# Editing a minibinder against a bacterial transmembrane protein

The target is a bacterial transmembrane protein, or possibly one domain of it.

Target sequence: MCYSSNGQFLTQIPTWLIVVAGWFVVHHLSQKRDQRKEARERVDQLVTAILSIEERAVRFHQSDSYQGDVARSLLFDIQRIIAKLKRHPFGSFVISPTLLKELRRAVTLKNFDASKFTRQEANSAILSNIADAVDDIEDQLEQEYERIYLSTEWFVVPSQQKNCR

Starting binder: SSPEERAKKRRMRAEFDEIAEEYLAKGVDEEYIELLKELFADEDVELEELRNAVKLFLAQSKDPIAREMYRRVLRVLEA

In silico complex, binder last:
Amino acid sequence: MCYSSNGQFLTQIPTWLIVVAGWFVVHHLSQKRDQRKEARERVDQLVTAILSIEERAVRFHQSDSYQGDVARSLLFDIQRIIAKLKRHPFGSFVISPTLLKELRRAVTLKNFDASKFTRQEANSAILSNIADAVDDIEDQLEQEYERIYLSTEWFVVPSQQKNCR
Amino acid sequence: SSPEERAKKRRMRAEFDEIAEEYLAKGVDEEYIELLKELFADEDVELEELRNAVKLFLAQSKDPIAREMYRRVLRVLEA
Repeated sequence: MCYSSNGQFLTQIPTWLIVVAGWFVVHHLSQKRDQRKEARERVDQLVTAILSIEERAVRFHQSDSYQGDVARSLLFDIQRIIAKLKRHPFGSFVISPTLLKELRRAVTLKNFDASKFTRQEANSAILSNIADAVDDIEDQLEQEYERIYLSTEWFVVPSQQKNCR
Repeated sequence: SSPEERAKKRRMRAEFDEIAEEYLAKGVDEEYIELLKELFADEDVELEELRNAVKLFLAQSKDPIAREMYRRVLRVLEA
């Protein structure tokens, strides 16, 4: 970086600083857009994984017989998704531990014991609780995404860009 | 939860950790041991959930060494 304190150079410093400031503004806005896109992708991945767990859990509980291999894979996948949700899925957001507890309990607490397994009807309390636990997690993920990133986008694209230079 | 329940769960966790170390050295699949460690460490996991997980792994396992481990862990959880 070449620097001079002479008068001619001083009149050029404001122009150079405007270019640098412009670069920082563009960089900042690009980072904000990339962060929002990354968060959206993360939410979509988590919701897809949770819905997959719900679908397999419903099939397991509605099966005519106890399928131990499905029960085992559900247990591992539930613990994986809980671990992912605990690690700040996006920004500084941390999902409510109560929602994570209720998901695990809804799927695994009542009907996972092979000696007590019974085929569940579509309107059973177990299946209703699974649906509710999944819905609550999905709702919290979507609401927090909207709170953090959609209000930020609104703020970042103010009337100033449309009306001011 | 009560102080007695927390102390009981901490004792059960300590006993599990000792059993886990022993059987990891004997070649039991570390993925299952790691999952059980995670469940024992989680304060929100009820003892019934722990019992159900261990019962499931015992019912599914074909490894006689792993089955021995799961039976010992069930005895800890039933105490």

All structures here are predicted, and the binding outcomes are computed from them rather than measured.

## Helices 2 and 3 and the loop between them

Introduced into the binder, phenylalanine in place of Tyr32 is a large predicted setback. Both rings rest against the target's Arg72 and Phe76 from helix 2, and binder Phe57 now reaches Arg72 too. The missing hydroxyl may matter, but the contacts don't show why.

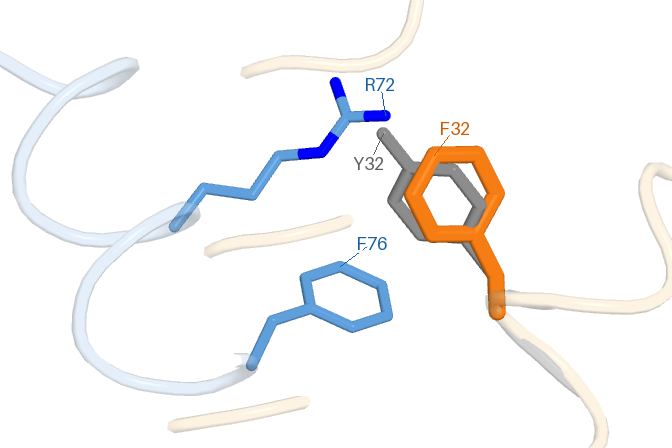
Phenylalanine in place of Tyr32 near target Arg72 and Phe76, with the old side chain gray, the new one orange and target residues blue. Only one of the repeated predictions is pictured each time, with dashes for its possible hydrogen bonds; the text goes by what most predictions agree on, which may be fewer bonds.

With asparagine in place of Glu38, asparagine in place of Asp44 and methionine in place of Phe57, modelled binding gets worse. Position 38 loses its faint touch on target Gln79, and loop residue 44 keeps its backbone hydrogen bond to target Arg104 but leaves Lys101. Met57 trades target Leu75 for Arg72, and binder Glu46 loses its salt bridge to Arg105. No single edit can be blamed.

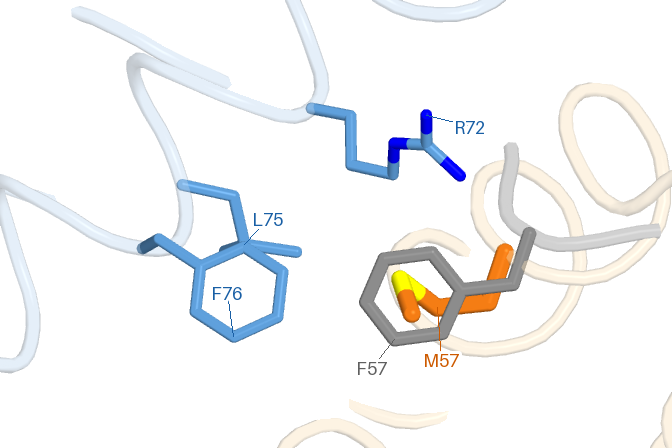
Methionine in place of Phe57, with target Arg72, Leu75 and Phe76.

Substituting leucine in place of Ala53 sharply reduces predicted affinity. This helix 3 alanine only grazes target Leu75, and the mutant has no reliable docked arrangement. Leucine may be too long for the space.

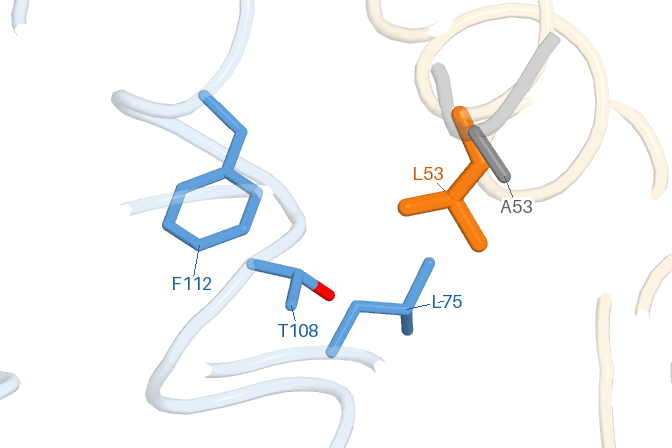
Leucine in place of Ala53, with target Leu75, Thr108 and Phe112.

Swap in methionine in place of Glu38 and the design is expected to bind much like the current lead, still the starting sequence. Methionine lies against target Gln79 and Arg80, but binder Glu31 and Tyr32 let go of Phe76, and Glu31 loses its Arg80 salt bridge. Gains and losses may cancel.

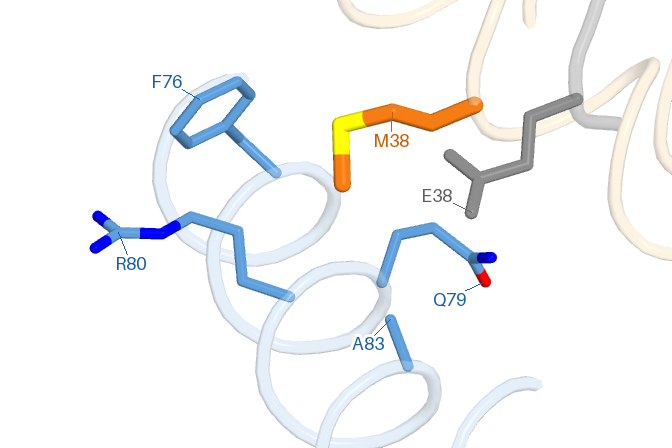
Methionine in place of Glu38, with target Phe76, Gln79, Arg80 and Ala83.

Arginine in place of Tyr32 is a predicted setback. A ring that covered target Arg72 and Phe76 gives way to a positive charge close to Arg72, so repulsion and lost packing are plausible causes.

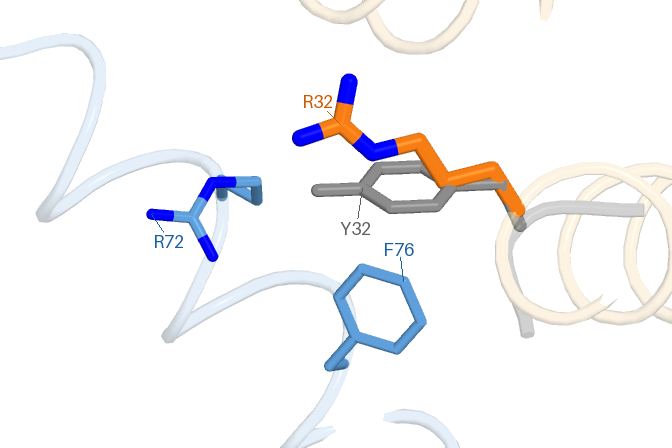
Arginine in place of Tyr32, with target Arg72 and Phe76.

When it comes to glutamine in place of Glu49, computed binding gets better. This helix 3 residue gives up a salt bridge to target Arg104, but hydrogen bonds to that residue's backbone and to Thr108 while nestling against Arg104 and Leu109. An amide can donate as well as accept hydrogen bonds, which may suit this spot. The mutant becomes the current lead.

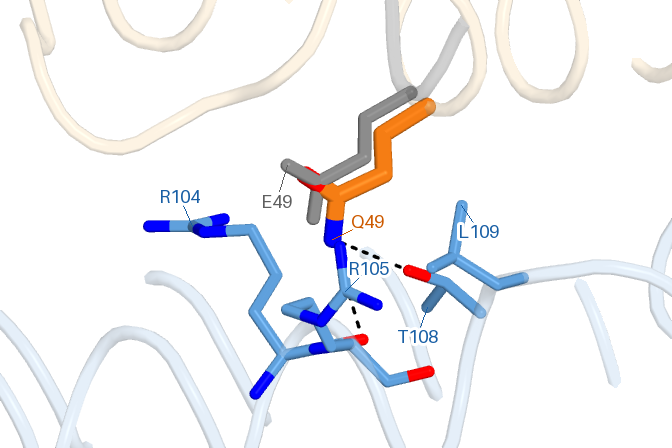
Glutamine in place of Glu49, with target Arg104, Arg105, Thr108 and Leu109.

Putting methionine in place of Gln60 is roughly neutral for predicted affinity. Hydrogen bonds to target Gly68 and Asp69 give way to packing against both and Arg72, apparently an even trade. Gln60 stays.

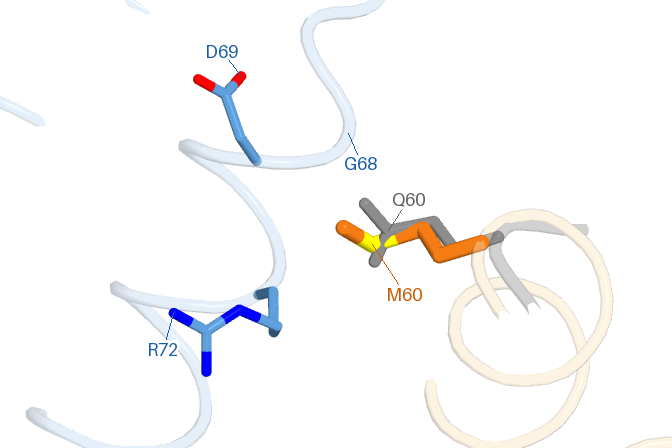
Methionine in place of Gln60, with target Gly68, Asp69 and Arg72.

Swap in asparagine in place of Glu38, this time alone, and the model gives a stronger binder. Both side chains lean on target Gln79, so the contacts leave the gain unexplained. Asn38 joins Gln49 in the current lead.

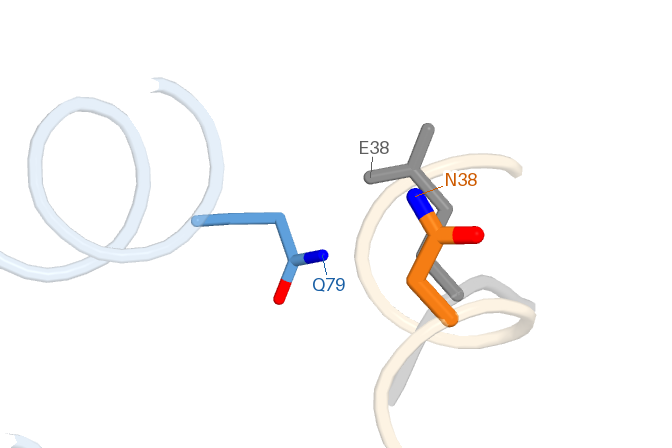
Asparagine in place of Glu38, beside target Gln79.

Introduced into this lead, valine in place of Ala53 is a large predicted setback. Valine makes fuller contact with target Leu75, but binder Glu48 and Gln49 lose their hydrogen bonds to the backbones of target Lys110 and Arg104. The added bulk may shift helix 3 in this background.

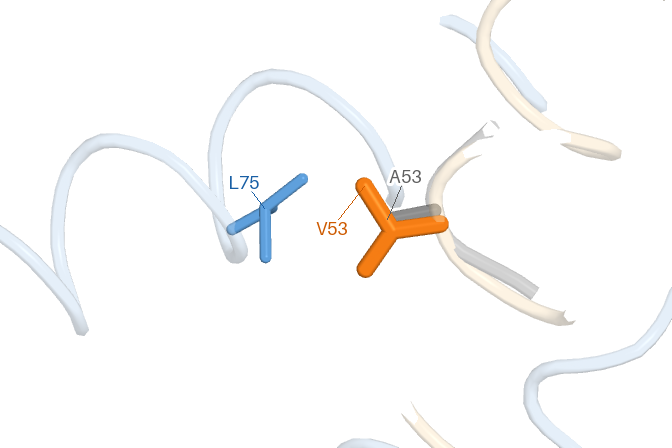
Valine in place of Ala53, beside target Leu75.

With tyrosine in place of Val45, modelled binding gets worse. The loop valine sits against target Arg104, whereas tyrosine finds no lasting partner. Losing that packing may be the cost.

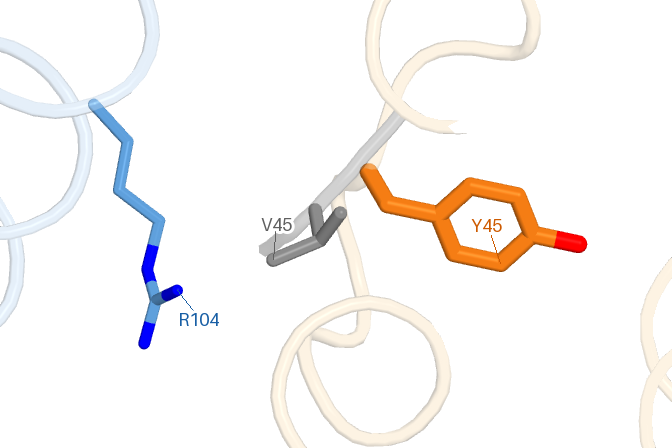
Tyrosine in place of Val45, beside target Arg104.

## The interface core and its edges

Combining lysine in place of Met12, lysine in place of Leu24 and glutamate in place of Gln49 greatly reduces predicted affinity. Positions 12 and 24, on helix 1, have no stable target contact before or after, though they could affect the fold. Glu49 forms salt bridges with target Arg104 and Arg105 but loses glutamine's hydrogen bonds to Thr108 and the Arg104 backbone. The three effects can't be separated.

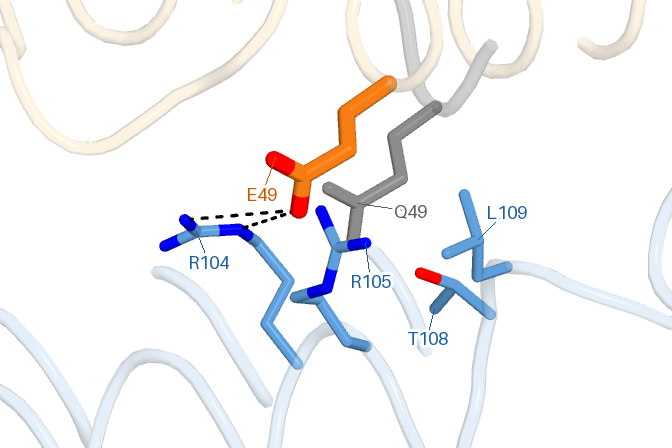
Glutamate in place of Gln49, with target Arg104, Arg105, Thr108 and Leu109.

Swap in aspartate in place of Glu31 and expected binding is about that of the current lead. The shorter acid only brushes target Phe76, suggesting that glutamate's contact there contributes little. The edit isn't kept.

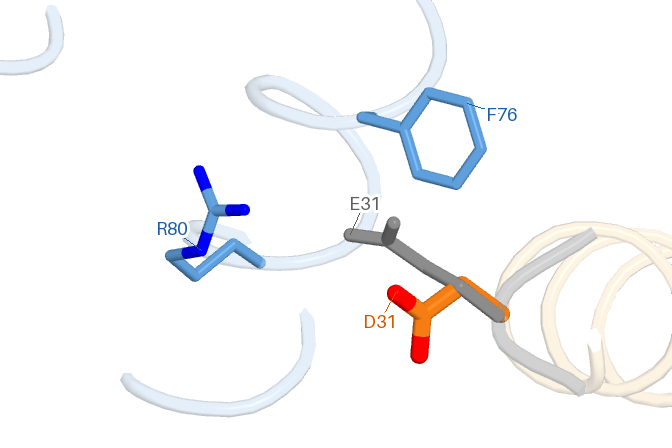
Aspartate in place of Glu31, with target Phe76 and Arg80.

Introduced together, tyrosine in place of Val45, glutamate in place of Gln49 and valine in place of Ala53 are a predicted improvement. Tyr45 leaves target Arg104 and just skims Arg105, while Val53 presses on Leu75. Glu49 pairs with both arginines and this time keeps the hydrogen bond to target Thr108. Binder Asp42 also gains a salt bridge to Arg105.

Tyr45 and Val53 each do worse alone, and Glu49 is part of the losing lysine mutant, so the benefit seems to depend on the combination. All three enter the current lead, alongside Asn38.

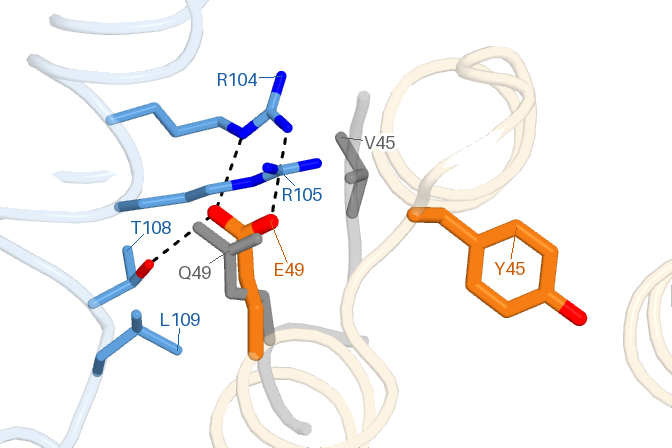
Glutamate in place of Gln49 and tyrosine in place of Val45, with target Arg104, Arg105, Thr108 and Leu109.

For isoleucine in place of Asn38, tyrosine in place of Leu39 and glutamine in place of Asp42, computed binding gets much worse. Ile38 stays on target Gln79, Tyr39 moves there from Arg104, and both Tyr39 and Gln42 hydrogen bond to it. However, Asp42's salt bridges to target Arg104 and Arg105 disappear. Removing an acid from this basic patch is a plausible cause, though no mutant isolates it.

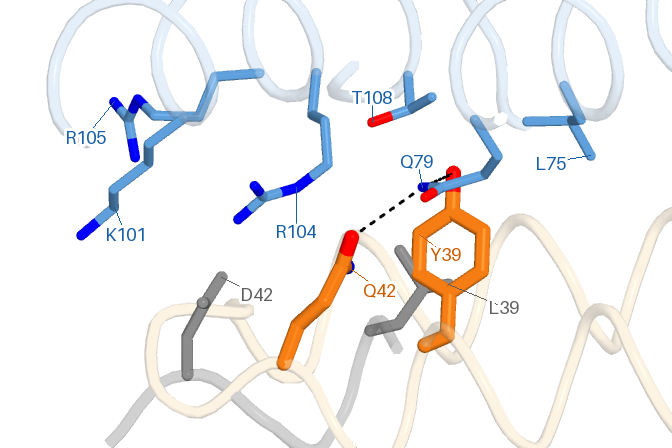
Glutamine in place of Asp42 and tyrosine in place of Leu39, with target Leu75, Gln79, Lys101, Arg104, Arg105 and Thr108.

Substituting aspartate in place of Val53 severely reduces predicted affinity. Valine rests on target Leu75, while the mutant yields no trustworthy complex. Burying a charge against a hydrophobic side chain is probably too costly.

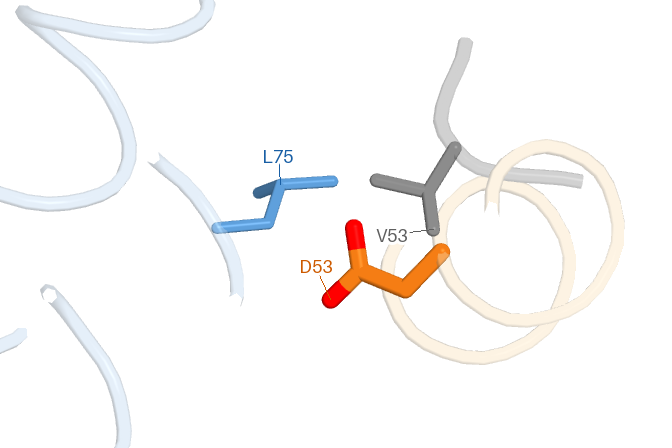
Aspartate in place of Val53, beside target Leu75.

Swap in glutamine in place of Glu46, asparagine in place of Glu48 and leucine in place of Phe57, and predicted binding roughly matches the current lead. Positions 46 and 48 release target Arg105, Leu109 and Lys110, and Leu57 keeps Phe76 but not Leu75. The lost contacts may be dispensable, or offset by gains such as a hydrogen bond from binder Tyr32 to target Arg72. The lead is unchanged.

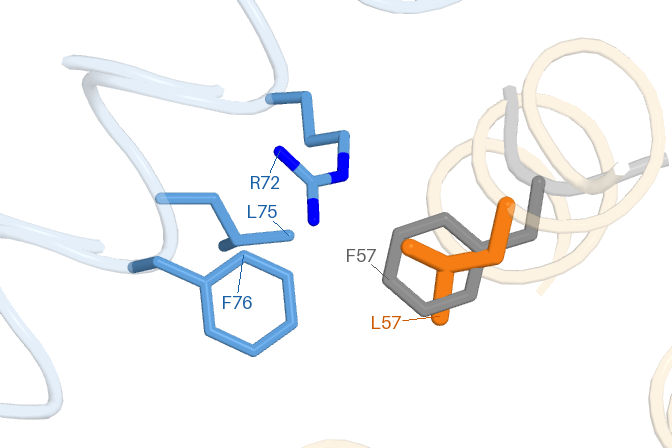
Leucine in place of Phe57, with target Arg72, Leu75 and Phe76.

Together, aspartate in place of Tyr45, methionine in place of Lys55 and alanine in place of Gln60 are a large predicted setback. None of the new residues holds on to the target. Lys55's salt bridge to target Asp113 and Gln60's hydrogen bond to Arg72 vanish, as do the salt bridges from binder Asp44 and Glu49 to Arg105. Several of these losses could contribute.

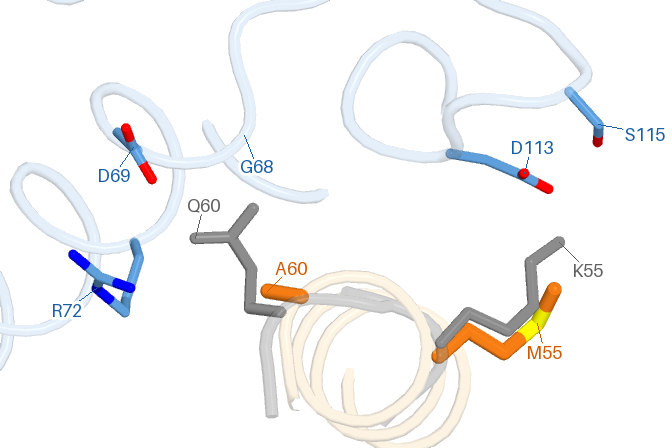
Alanine in place of Gln60 and methionine in place of Lys55, with target Gly68, Asp69, Arg72, Asp113 and Ser115.

With glutamate in place of Asp44, leucine in place of Glu48 and lysine in place of Leu56, modelled binding gets far worse. No dependable complex emerges. In the lead, Asp44 pairs with target Lys101 and Arg105, Glu48 meets Leu109 and Lys110, and Leu56 tucks among Tyr66, Gly68, Ala71, Arg72 and Phe112. A lysine in that largely nonpolar pocket is a likely culprit, but it isn't tested alone.

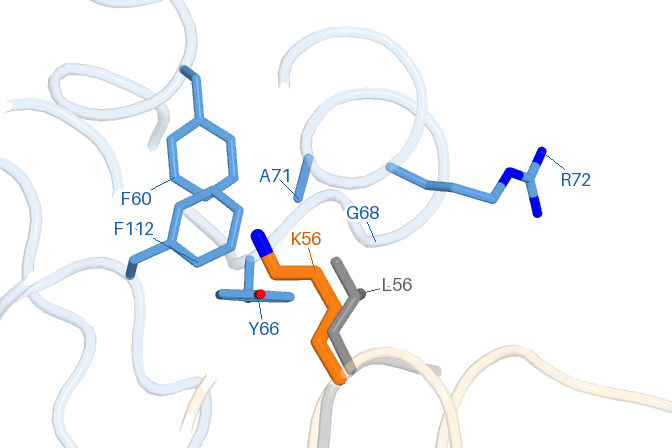
Lysine in place of Leu56, overlaid on the lead's pose, with target Phe60, Tyr66, Gly68, Ala71, Arg72 and Phe112.

## The whole interface

The best design differs from the start by Asn38, Tyr45 and Val53, with position 49 back at glutamate. It is predicted to bind far better than the starting design, with a confidently modelled interface.

Final binder: SSPEERAKKRRMRAEFDEIAEEYLAKGVDEEYIELLKNLFADEDYELEELRNVVKLFLAQSKDPIAREMYRRVLRVLEA

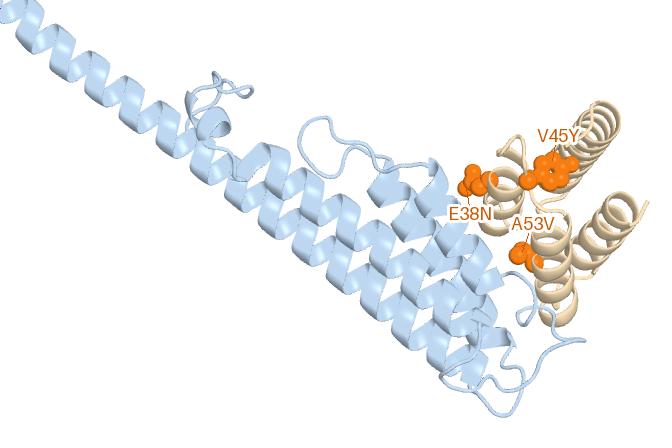
The final complex, with the target pale blue, the binder pale orange and the side chains that differ from the start as orange spheres.

The predictions favor nonpolar cover for the target's Leu75, Phe76 and the pocket by Phe112, supplied by binder Leu35, Val53, Leu56 and Phe57. Position 32 does best as tyrosine. Position 53 needs a small, uncharged side chain: alanine, or valine when accompanied by Tyr45 and Glu49.

They also favor acids at binder positions 42, 44 and 49 facing target Lys101, Arg104 and Arg105, although glutamine at 49 does better in the starting background. Both winning changes at 49 come with a hydrogen bond to target Thr108. Asn38 suits the spot beside target Gln79, Lys55 pairs with target Asp113, and position 60 accepts glutamine or methionine. Positions 31, 46 and 48 look more forgiving.

The changes to avoid, by these predictions, are leucine or aspartate at 53, phenylalanine or arginine at 32 and, less certainly, a charge at 56 or loss of the acid at 42.